The binder, an antibody Fv, covered a surface made mostly of loops, with short stretches of helix and strand, on a Hydrogenophaga protein annotated as glutathione peroxidase, possibly just one domain of it.

Target sequence: MSDTARPELPDHLSIDPRSPHHVAAVFEHDIGIRFNGKERFDVAEYCISEGWVKVQSSKTVDRRGQPVLIQLKGPVEVFYR

Starting design: VH: QVQLQESGPGLVKPSETLSLTCTVSGFSVTDGFQHWVRQAPGKGLEWLGVITDDGETGYNTPFTSRLTISVDTSKNQFSLKLSSVTAADTAVYYCARFRNPALDHWGQGTLVTVSS VL: EIVLTQSPDFQSVTPKEKVTITCRASQSSVIVLHWYQQKPDQSPKLLIKHITTRHSGIPSRFSGSGSGTDFTLTINSLEAEDAATYYCQQSNGWTFTFGQGTKLEIK

Predicted complex (target, then binder):
Amino acid sequence: MSDTARPELPDHLSIDPRSPHHVAAVFEHDIGIRFNGKERFDVAEYCISEGWVKVQSSKTVDRRGQPVLIQLKGPVEVFYR
Amino acid sequence: QVQLQESGPGLVKPSETLSLTCTVSGFSVTDGFQHWVRQAPGKGLEWLGVITDDGETGYNTPFTSRLTISVDTSKNQFSLKLSSVTAADTAVYYCARFRNPALDHWGQGTLVTVSS
Amino acid sequence: EIVLTQSPDFQSVTPKEKVTITCRASQSSVIVLHWYQQKPDQSPKLLIKHITTRHSGIPSRFSGSGSGTDFTLTINSLEAEDAATYYCQQSNGWTFTFGQGTKLEIK
């Protein structure tokens, strides 16, 4: 049987299955995300062309104590491992 | 090959400090977030805490006063210390790797018994 | 603090049955939820990530679904080797929470 082809890594990707930017086939593989040249492991959403990531922060919470997403602007690189 | 292996004493006396080390291979201990999880006999999984690639820690609330997680990058290891143990701390202790917001690789686990 | 409550705690099942396990979160939010399988005397193994995505090497009989506070793991046509305890797990930033577990045994 042929191997399942790895999809092209999208310009915009979210881990949230409800997001229009969620691509389930990508998450069948192990991917890496670099932001400002350093790999991050806390990225919930990225956009390469707009140059940002959204990360969950354990240090920043809303009034109800839930983590919030923080947008960081900068160069984004993505890759399959 | 990604591997994690817990090590440490299997028997600890009450009121003393439980100390465990996780040795990782096939990846760097600074490559992602590293976690400790335990499981009391016949019970479910209980998350203990995490150490990030930057050395910051997060602990489950019941353990904030007793738990220390640390990393030794030169040995490719991370460690757990749990002070003032009681019989309630008897459990299998697992180290686990965080990748792609899940714990994708787990150690085999080590039983620690707290007993006089 | 997010609490995950699984149902049922225990189920005796027959091979080839469809089995559904539920996990309910105590808080409504954008939650990324995962499922783990733990066979007797073994370490947990990642089964489903991101609510719906099977981890590498997981058989197609396993599927996940849900949103908001209600999530399910489904085993279509149970196999004997699926006898295990199943845990849902939520990560919200750096804080992880496991459900109490659901044990499946073969009749």

All structures and outcomes here were computed predictions, and none was checked by experiment. Numbering is sequential along each chain, not by an antibody scheme. Binder residues carry VH or VL, and unprefixed residues belong to the target.

At the start, VL lay against the nonpolar side chains of I15, P17 and F27 and also reached Q56, S58, Q66 and P67. VH faced a more charged region, where VH D53 and VH D54 formed salt bridges with K38, and VH R99 paired with D30. Each mutant was built on and compared with the template, the best design up to that point.

## Mutant 1: VH P101L

VH P101, in CDR-H3, had no consistent contact with the target. With leucine there, the design ranked far better and became the template.

VH L101 packed against I15, D42, A44 and Q56. Elsewhere, VL T52 reached P17 and the VL S91 backbone hydrogen-bonded to Q56, while VL V32 eased off I15. The longer nonpolar side chain probably filled space that proline had left empty, and removing the ring may also have freed the backbone.

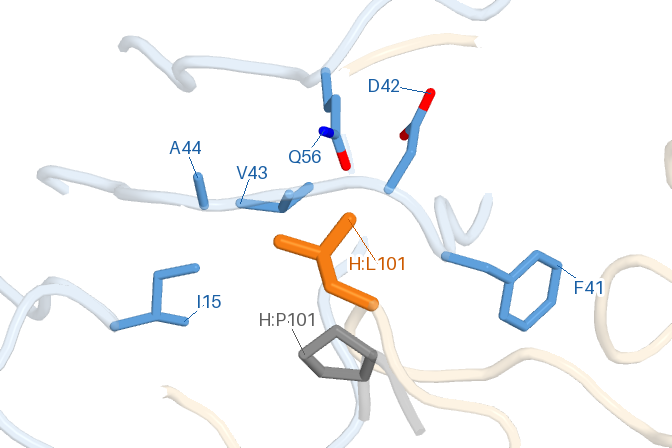
VH P101L is shown with the old side chain in gray, the new one in orange, and target residues including I15, D42, A44 and Q56 in blue. In every panel, a dashed line is a polar contact in that particular model; only those that persist from model to model count as bonds in the text.

## Mutant 2: VH G32I and VL V32S

VH G32 in CDR-H1 only grazed F41, and VL V32 in CDR-L1 lightly touched I15 and Q56. The pair was computed to be strongly unfavorable.

The isoleucine still only grazed F41, and the serine kept just a faint contact with I15, although VH F98 gained packing on F41. These small changes did not explain so large a loss.

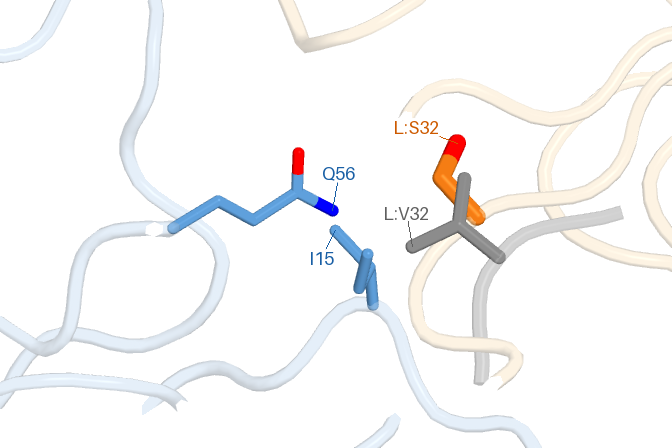
VL V32S is shown beside target I15 and Q56.

## Mutant 3: VL T53S and VL N92Q

VL T53 in CDR-L2 rested on F27, and VL N92 in CDR-L3 on P67. This mutant was superior by the score, so both substitutions entered the template.

Those contacts survived, and VL Q92 added a hydrogen bond to Q66, plausibly through its longer reach. VH F98 also settled against F41 and D42, and the backbones of VH L101 and F41 became hydrogen-bonded. Neither substitution could be credited alone.

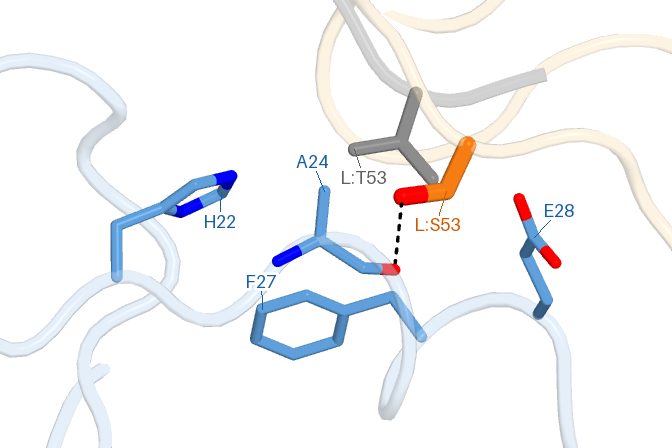
VL T53S is shown with target H22, A24, F27 and E28.

## Mutant 4: VH L101Y

VH L101 lay against I15, D42 and A44 and bonded to the F41 backbone. Tyrosine ranked about the same, and leucine stayed.

The ring contacted I15 and F27, and the residue hydrogen-bonded to the V43 backbone, while VH N100 lost its backbone bond to F41. The site apparently accepted either large, mostly hydrophobic side chain, with gains offsetting losses.

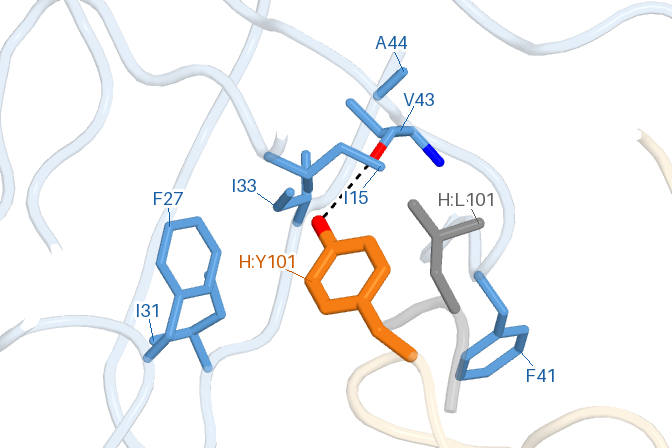
VH L101Y is shown among target I15, F27, F41, V43 and A44.

## Mutant 5: VL S29N and VL S53T

VL S29 in CDR-L1 hydrogen-bonded to Q66, and VL S53, here returned to threonine, touched F27. The score was essentially unchanged, and the template stood.

Both new residues kept those contacts, though VH F98 left F41 and D42. Serine and threonine seemed interchangeable beside F27, unless the asparagine masked a difference.

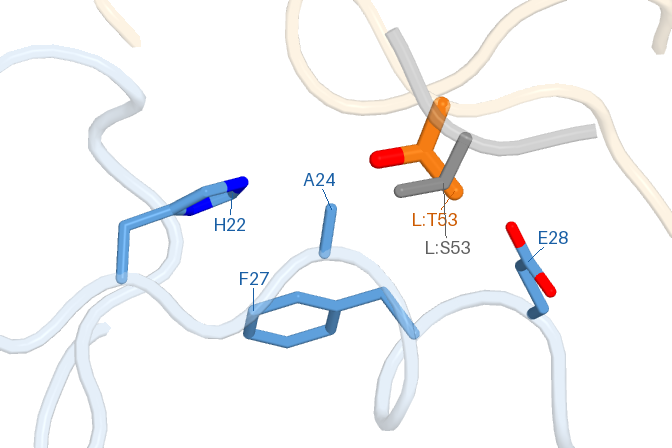
VL S53T is shown near target H22, A24, F27 and E28.

## Mutant 6: VH G32A and VL G93N

VH G32 skimmed F41, while VL G93 in CDR-L3 hydrogen-bonded to Q56 through its backbone. Replacing both glycines gave a design that ranked worse.

VL N93 leaned on P67 instead of bonding to Q56, and the alanine still hardly met F41. VH F98 lost its packing, and VH N100 its backbone bond to F41. CDR-L3 may have needed glycine's flexibility to present its backbone to Q56.

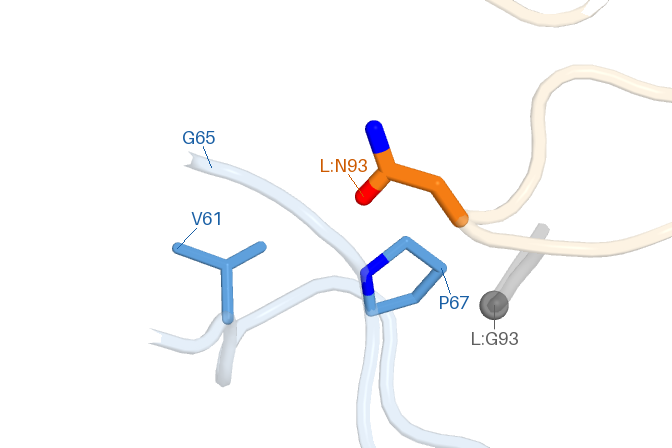
VL G93N is shown with target V61, G65 and P67, with the old binder laid onto the new pose.

## Mutant 7: VL S53E

VL S53 sat against F27. Glutamate in its place was computed to be unfavorable.

It hydrogen-bonded to H22 and packed against H22, A24 and F27, while VH F98 lost D42. Extra contacts need not mean a better interface: partly burying a carboxylate beside nonpolar groups may have cost more than they returned.

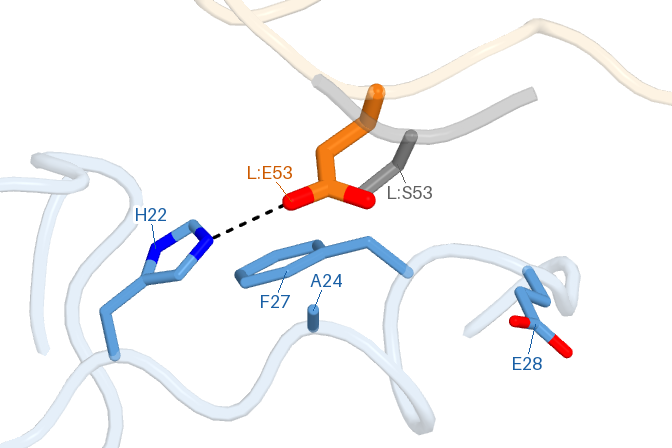
VL S53E is shown with target H22, A24, F27 and E28.

## Mutant 8: VH F33W and VL S29D

VH F33 in CDR-H1 covered F41 and D42, and VL S29 hydrogen-bonded to Q66. The combination ranked better and was carried forward as the template.

Tryptophan covered the same residues, while VL D29 switched to a salt bridge with R18. Nearby, VL Q27, VL I31 and VL V32 gained packing on Q66, D16 and I15, respectively, although VH F98 lost its packing and VH L101 left I15. The charge pair, the broader ring or both could have been responsible.

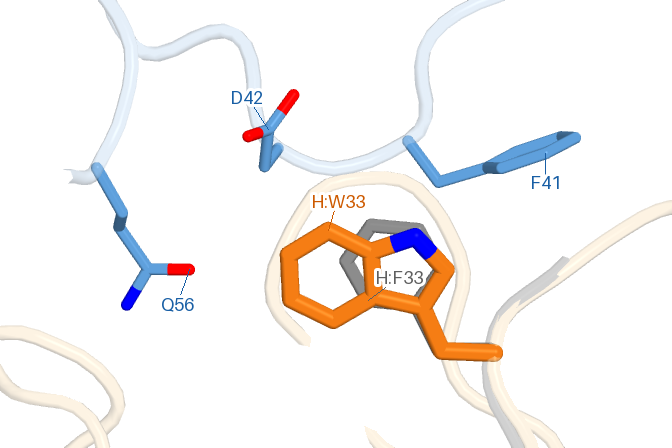
VH F33W is shown beside target F41, D42 and Q56.

## Mutant 9: VL W94R

VL W94 in CDR-L3 lay against S58. By the score, arginine was inferior.

It scarcely reached S58, and VH N100 and VH L101 lost their backbone bonds to F41, though the leucine regained I15. The flat indole probably gave this target loop a surface that a flexible, charged chain could not.

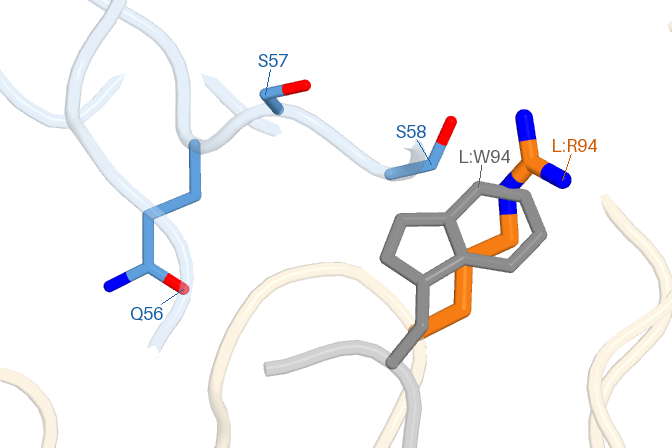
VL W94R is shown with target Q56, S57 and S58.

## Mutant 10: VL I51R and VL S91L

VL I51 in CDR-L2 packed against P17, and the backbone of VL S91 in CDR-L3 bonded to Q56. This mutant ranked far worse.

Arginine kept the P17 contact, but VL L91 lost the Q56 bond. CDR-H3 also lost its backbone bonds to F41 and its packing on A44. The bulkier leucine may have displaced that neighboring loop, though the arginine could not be excluded as a cause.

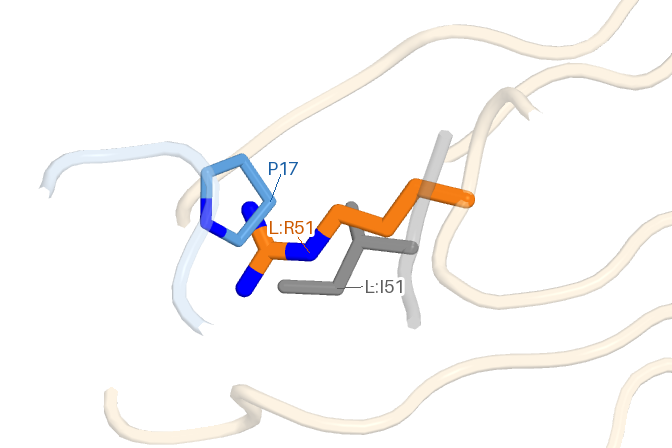
VL I51R is shown next to target P17.

## Mutant 11: VH G32A and VL W94R

VH G32 lay at the edge of F41, and VL W94 rested on S58. Together, the substitutions were computed to be unfavorable.

Alanine added no contact, arginine largely let go of S58, and CDR-H3 lost its hold on A44 and the F41 backbone. The resemblance to mutant 9 suggested that the arginine was chiefly to blame.

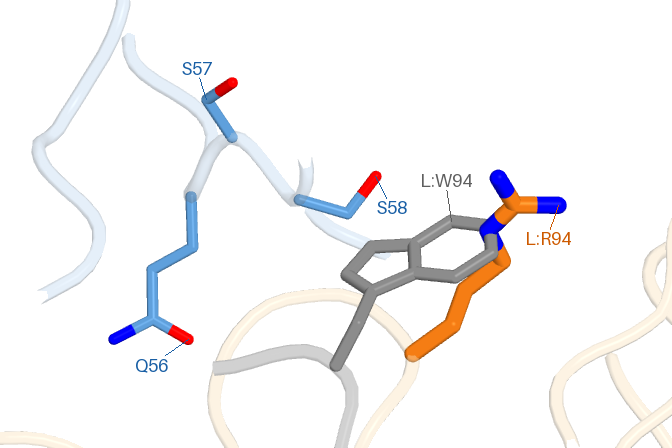
VL W94R is shown beside target Q56, S57 and S58.

## Mutant 12: VH D54E and VL R54L

VH D54 in CDR-H2 formed a salt bridge with K38, while VL R54 in CDR-L2 brushed F27 and E28. The mutant ranked level with the template and was not kept.

Glutamate preserved the bridge and added packing on K38, and leucine remained peripheral. Either acid seemed able to meet the flexible lysine.

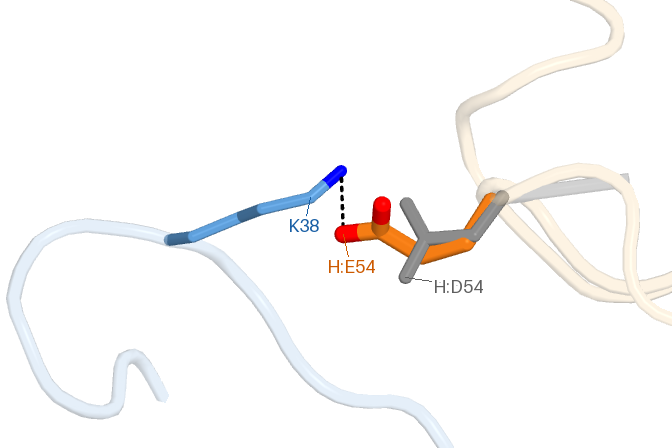
VH D54E is shown with target K38.

## Mutant 13: VH G32A

VH G32, in marginal contact with F41, was now changed alone. Alanine was computed to be neutral, and glycine was retained.

The contacts did not change. A methyl group apparently fitted here, which pointed to VL G93N and VL W94R as the likely causes of the losses in mutants 6 and 11.

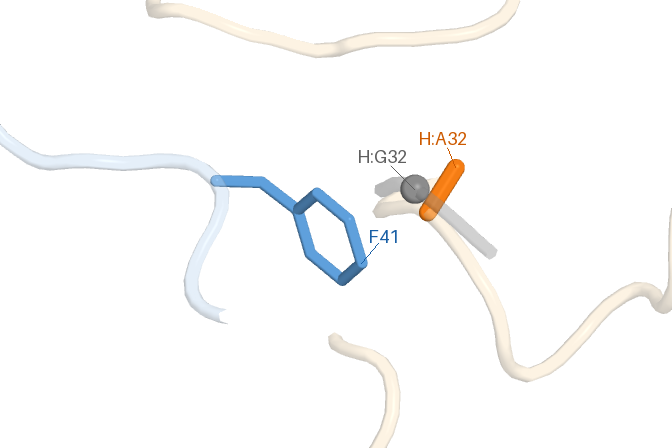
VH G32A is shown near target F41.

## Mutant 14: VH Q34H and VH D54E

VH Q34 in CDR-H1 made no lasting target contact, and VH D54 paired with K38. The ranking hardly moved, so neither substitution was adopted.

Histidine likewise stayed off the target, and glutamate again bridged to and packed against K38, probably leaving the interface much as it was.

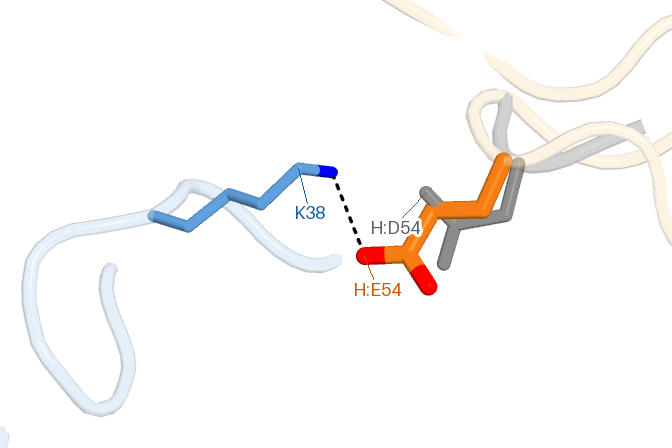
VH D54E is shown beside target K38.

## Mutant 15: VH D54E and VL W94R

VH D54 engaged K38, and VL W94 engaged S58. The result was inferior by the score.

Glutamate held its salt bridge, but arginine again made little contact with S58, and VL V32 and VL T52 came away from I15 and P17. The F41 backbone bonds survived this time, making lost packing at S58 the likelier common weakness of the VL W94R mutants.

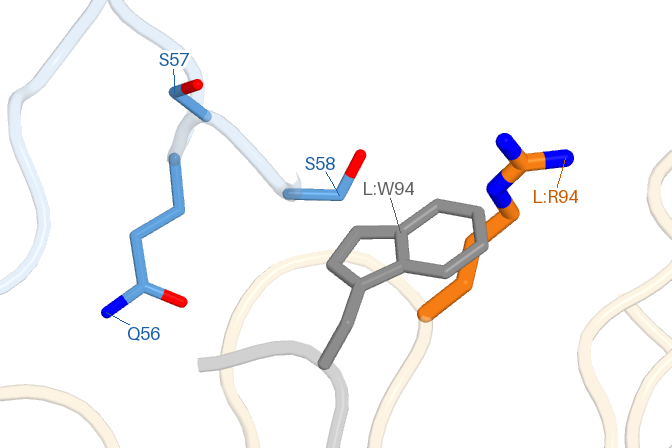
VL W94R is shown near target Q56, S57 and S58.

## Mutant 16: VL R54Y and VL S56R

In CDR-L2, VL R54 just reached F27 and E28, and VL S56 had no stable contact. The score showed no real difference, and the template remained.

Tyrosine was as marginal as its predecessor, and the new arginine only brushed E28, without a salt bridge. Both probably sat too far out on the rim to matter.

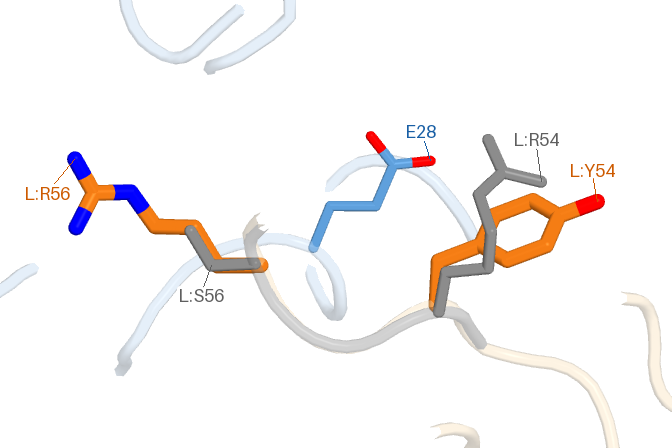
VL R54Y and VL S56R are shown with target E28.

## Mutant 17: VH W33Q and VL Q27M

VH W33 packed against F41 and D42, and VL Q27 in CDR-L1 against Q66. This pair ranked about the same and was not taken up.

Glutamine only grazed D42 and Q56, and the VH D54 bridge to K38 disappeared. However, methionine covered Q66 and P67, VL I2 reached P67, and VH F98 returned to F41 and D42. These gains may have balanced the losses.

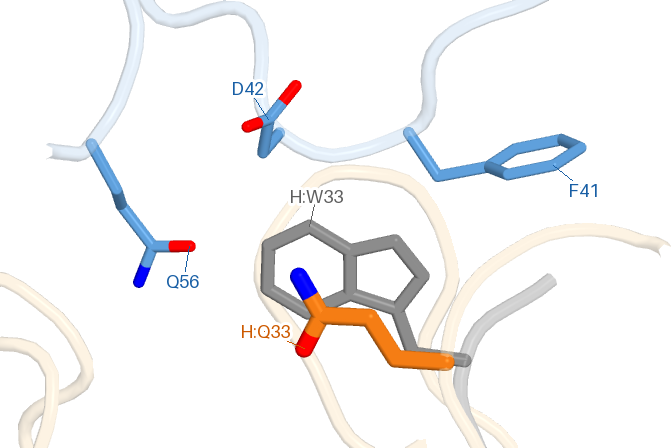
VH W33Q is shown with target F41, D42 and Q56.

## The final design and what the target favored

The best design was mutant 8, which carried VH F33W, VH P101L, VL S29D, VL T53S and VL N92Q. It ranked far better than the start, and its interface was predicted with confidence.

Final design: VH: QVQLQESGPGLVKPSETLSLTCTVSGFSVTDGWQHWVRQAPGKGLEWLGVITDDGETGYNTPFTSRLTISVDTSKNQFSLKLSSVTAADTAVYYCARFRNLALDHWGQGTLVTVSS VL: EIVLTQSPDFQSVTPKEKVTITCRASQSDVIVLHWYQQKPDQSPKLLIKHITSRHSGIPSRFSGSGSGTDFTLTINSLEAEDAATYYCQQSQGWTFTFGQGTKLEIK

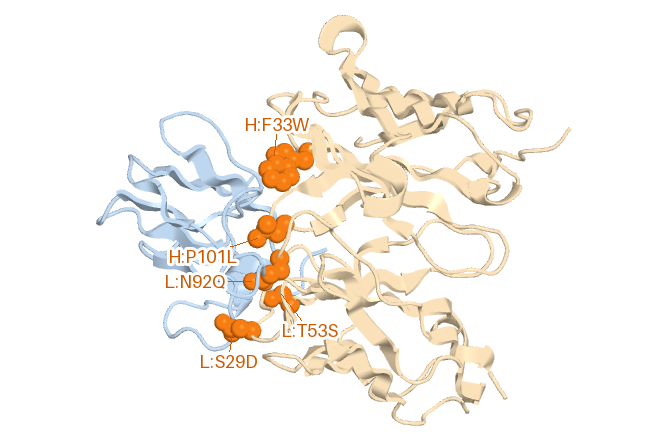
The final complex is shown with the target in pale blue, the binder in pale orange, and the side chains that differ from the start as orange spheres.

Above all, the predictions favored leucine or tyrosine over proline at VH 101, next to I15. In the best design, VH N100 and VH L101 also bonded to the F41 backbone, and VH W33 covered F41 and D42, although that ring was replaceable alongside VL Q27M. Acids faced the target's basic residues: VH D53 and either acid at VH 54 met K38, and VL D29, never tested alone, met R18.

On VL, the favored design covered I15, P17 and F27 with VL I31, VL V32, VL H50 and VL I51. It kept small residues at VL 91 and VL 93 near Q56, a small neutral one at VL 53, and tryptophan at VL 94 against S58. The predictions argued against arginine at VL 94 and glutamate at VL 53 and, less certainly because they came in pairs, against VL G93N, VL S91L, VL I51R, VL V32S and VH G32I. Changes at VH 34, VL 54 and VL 56 offered no predicted gain in binding.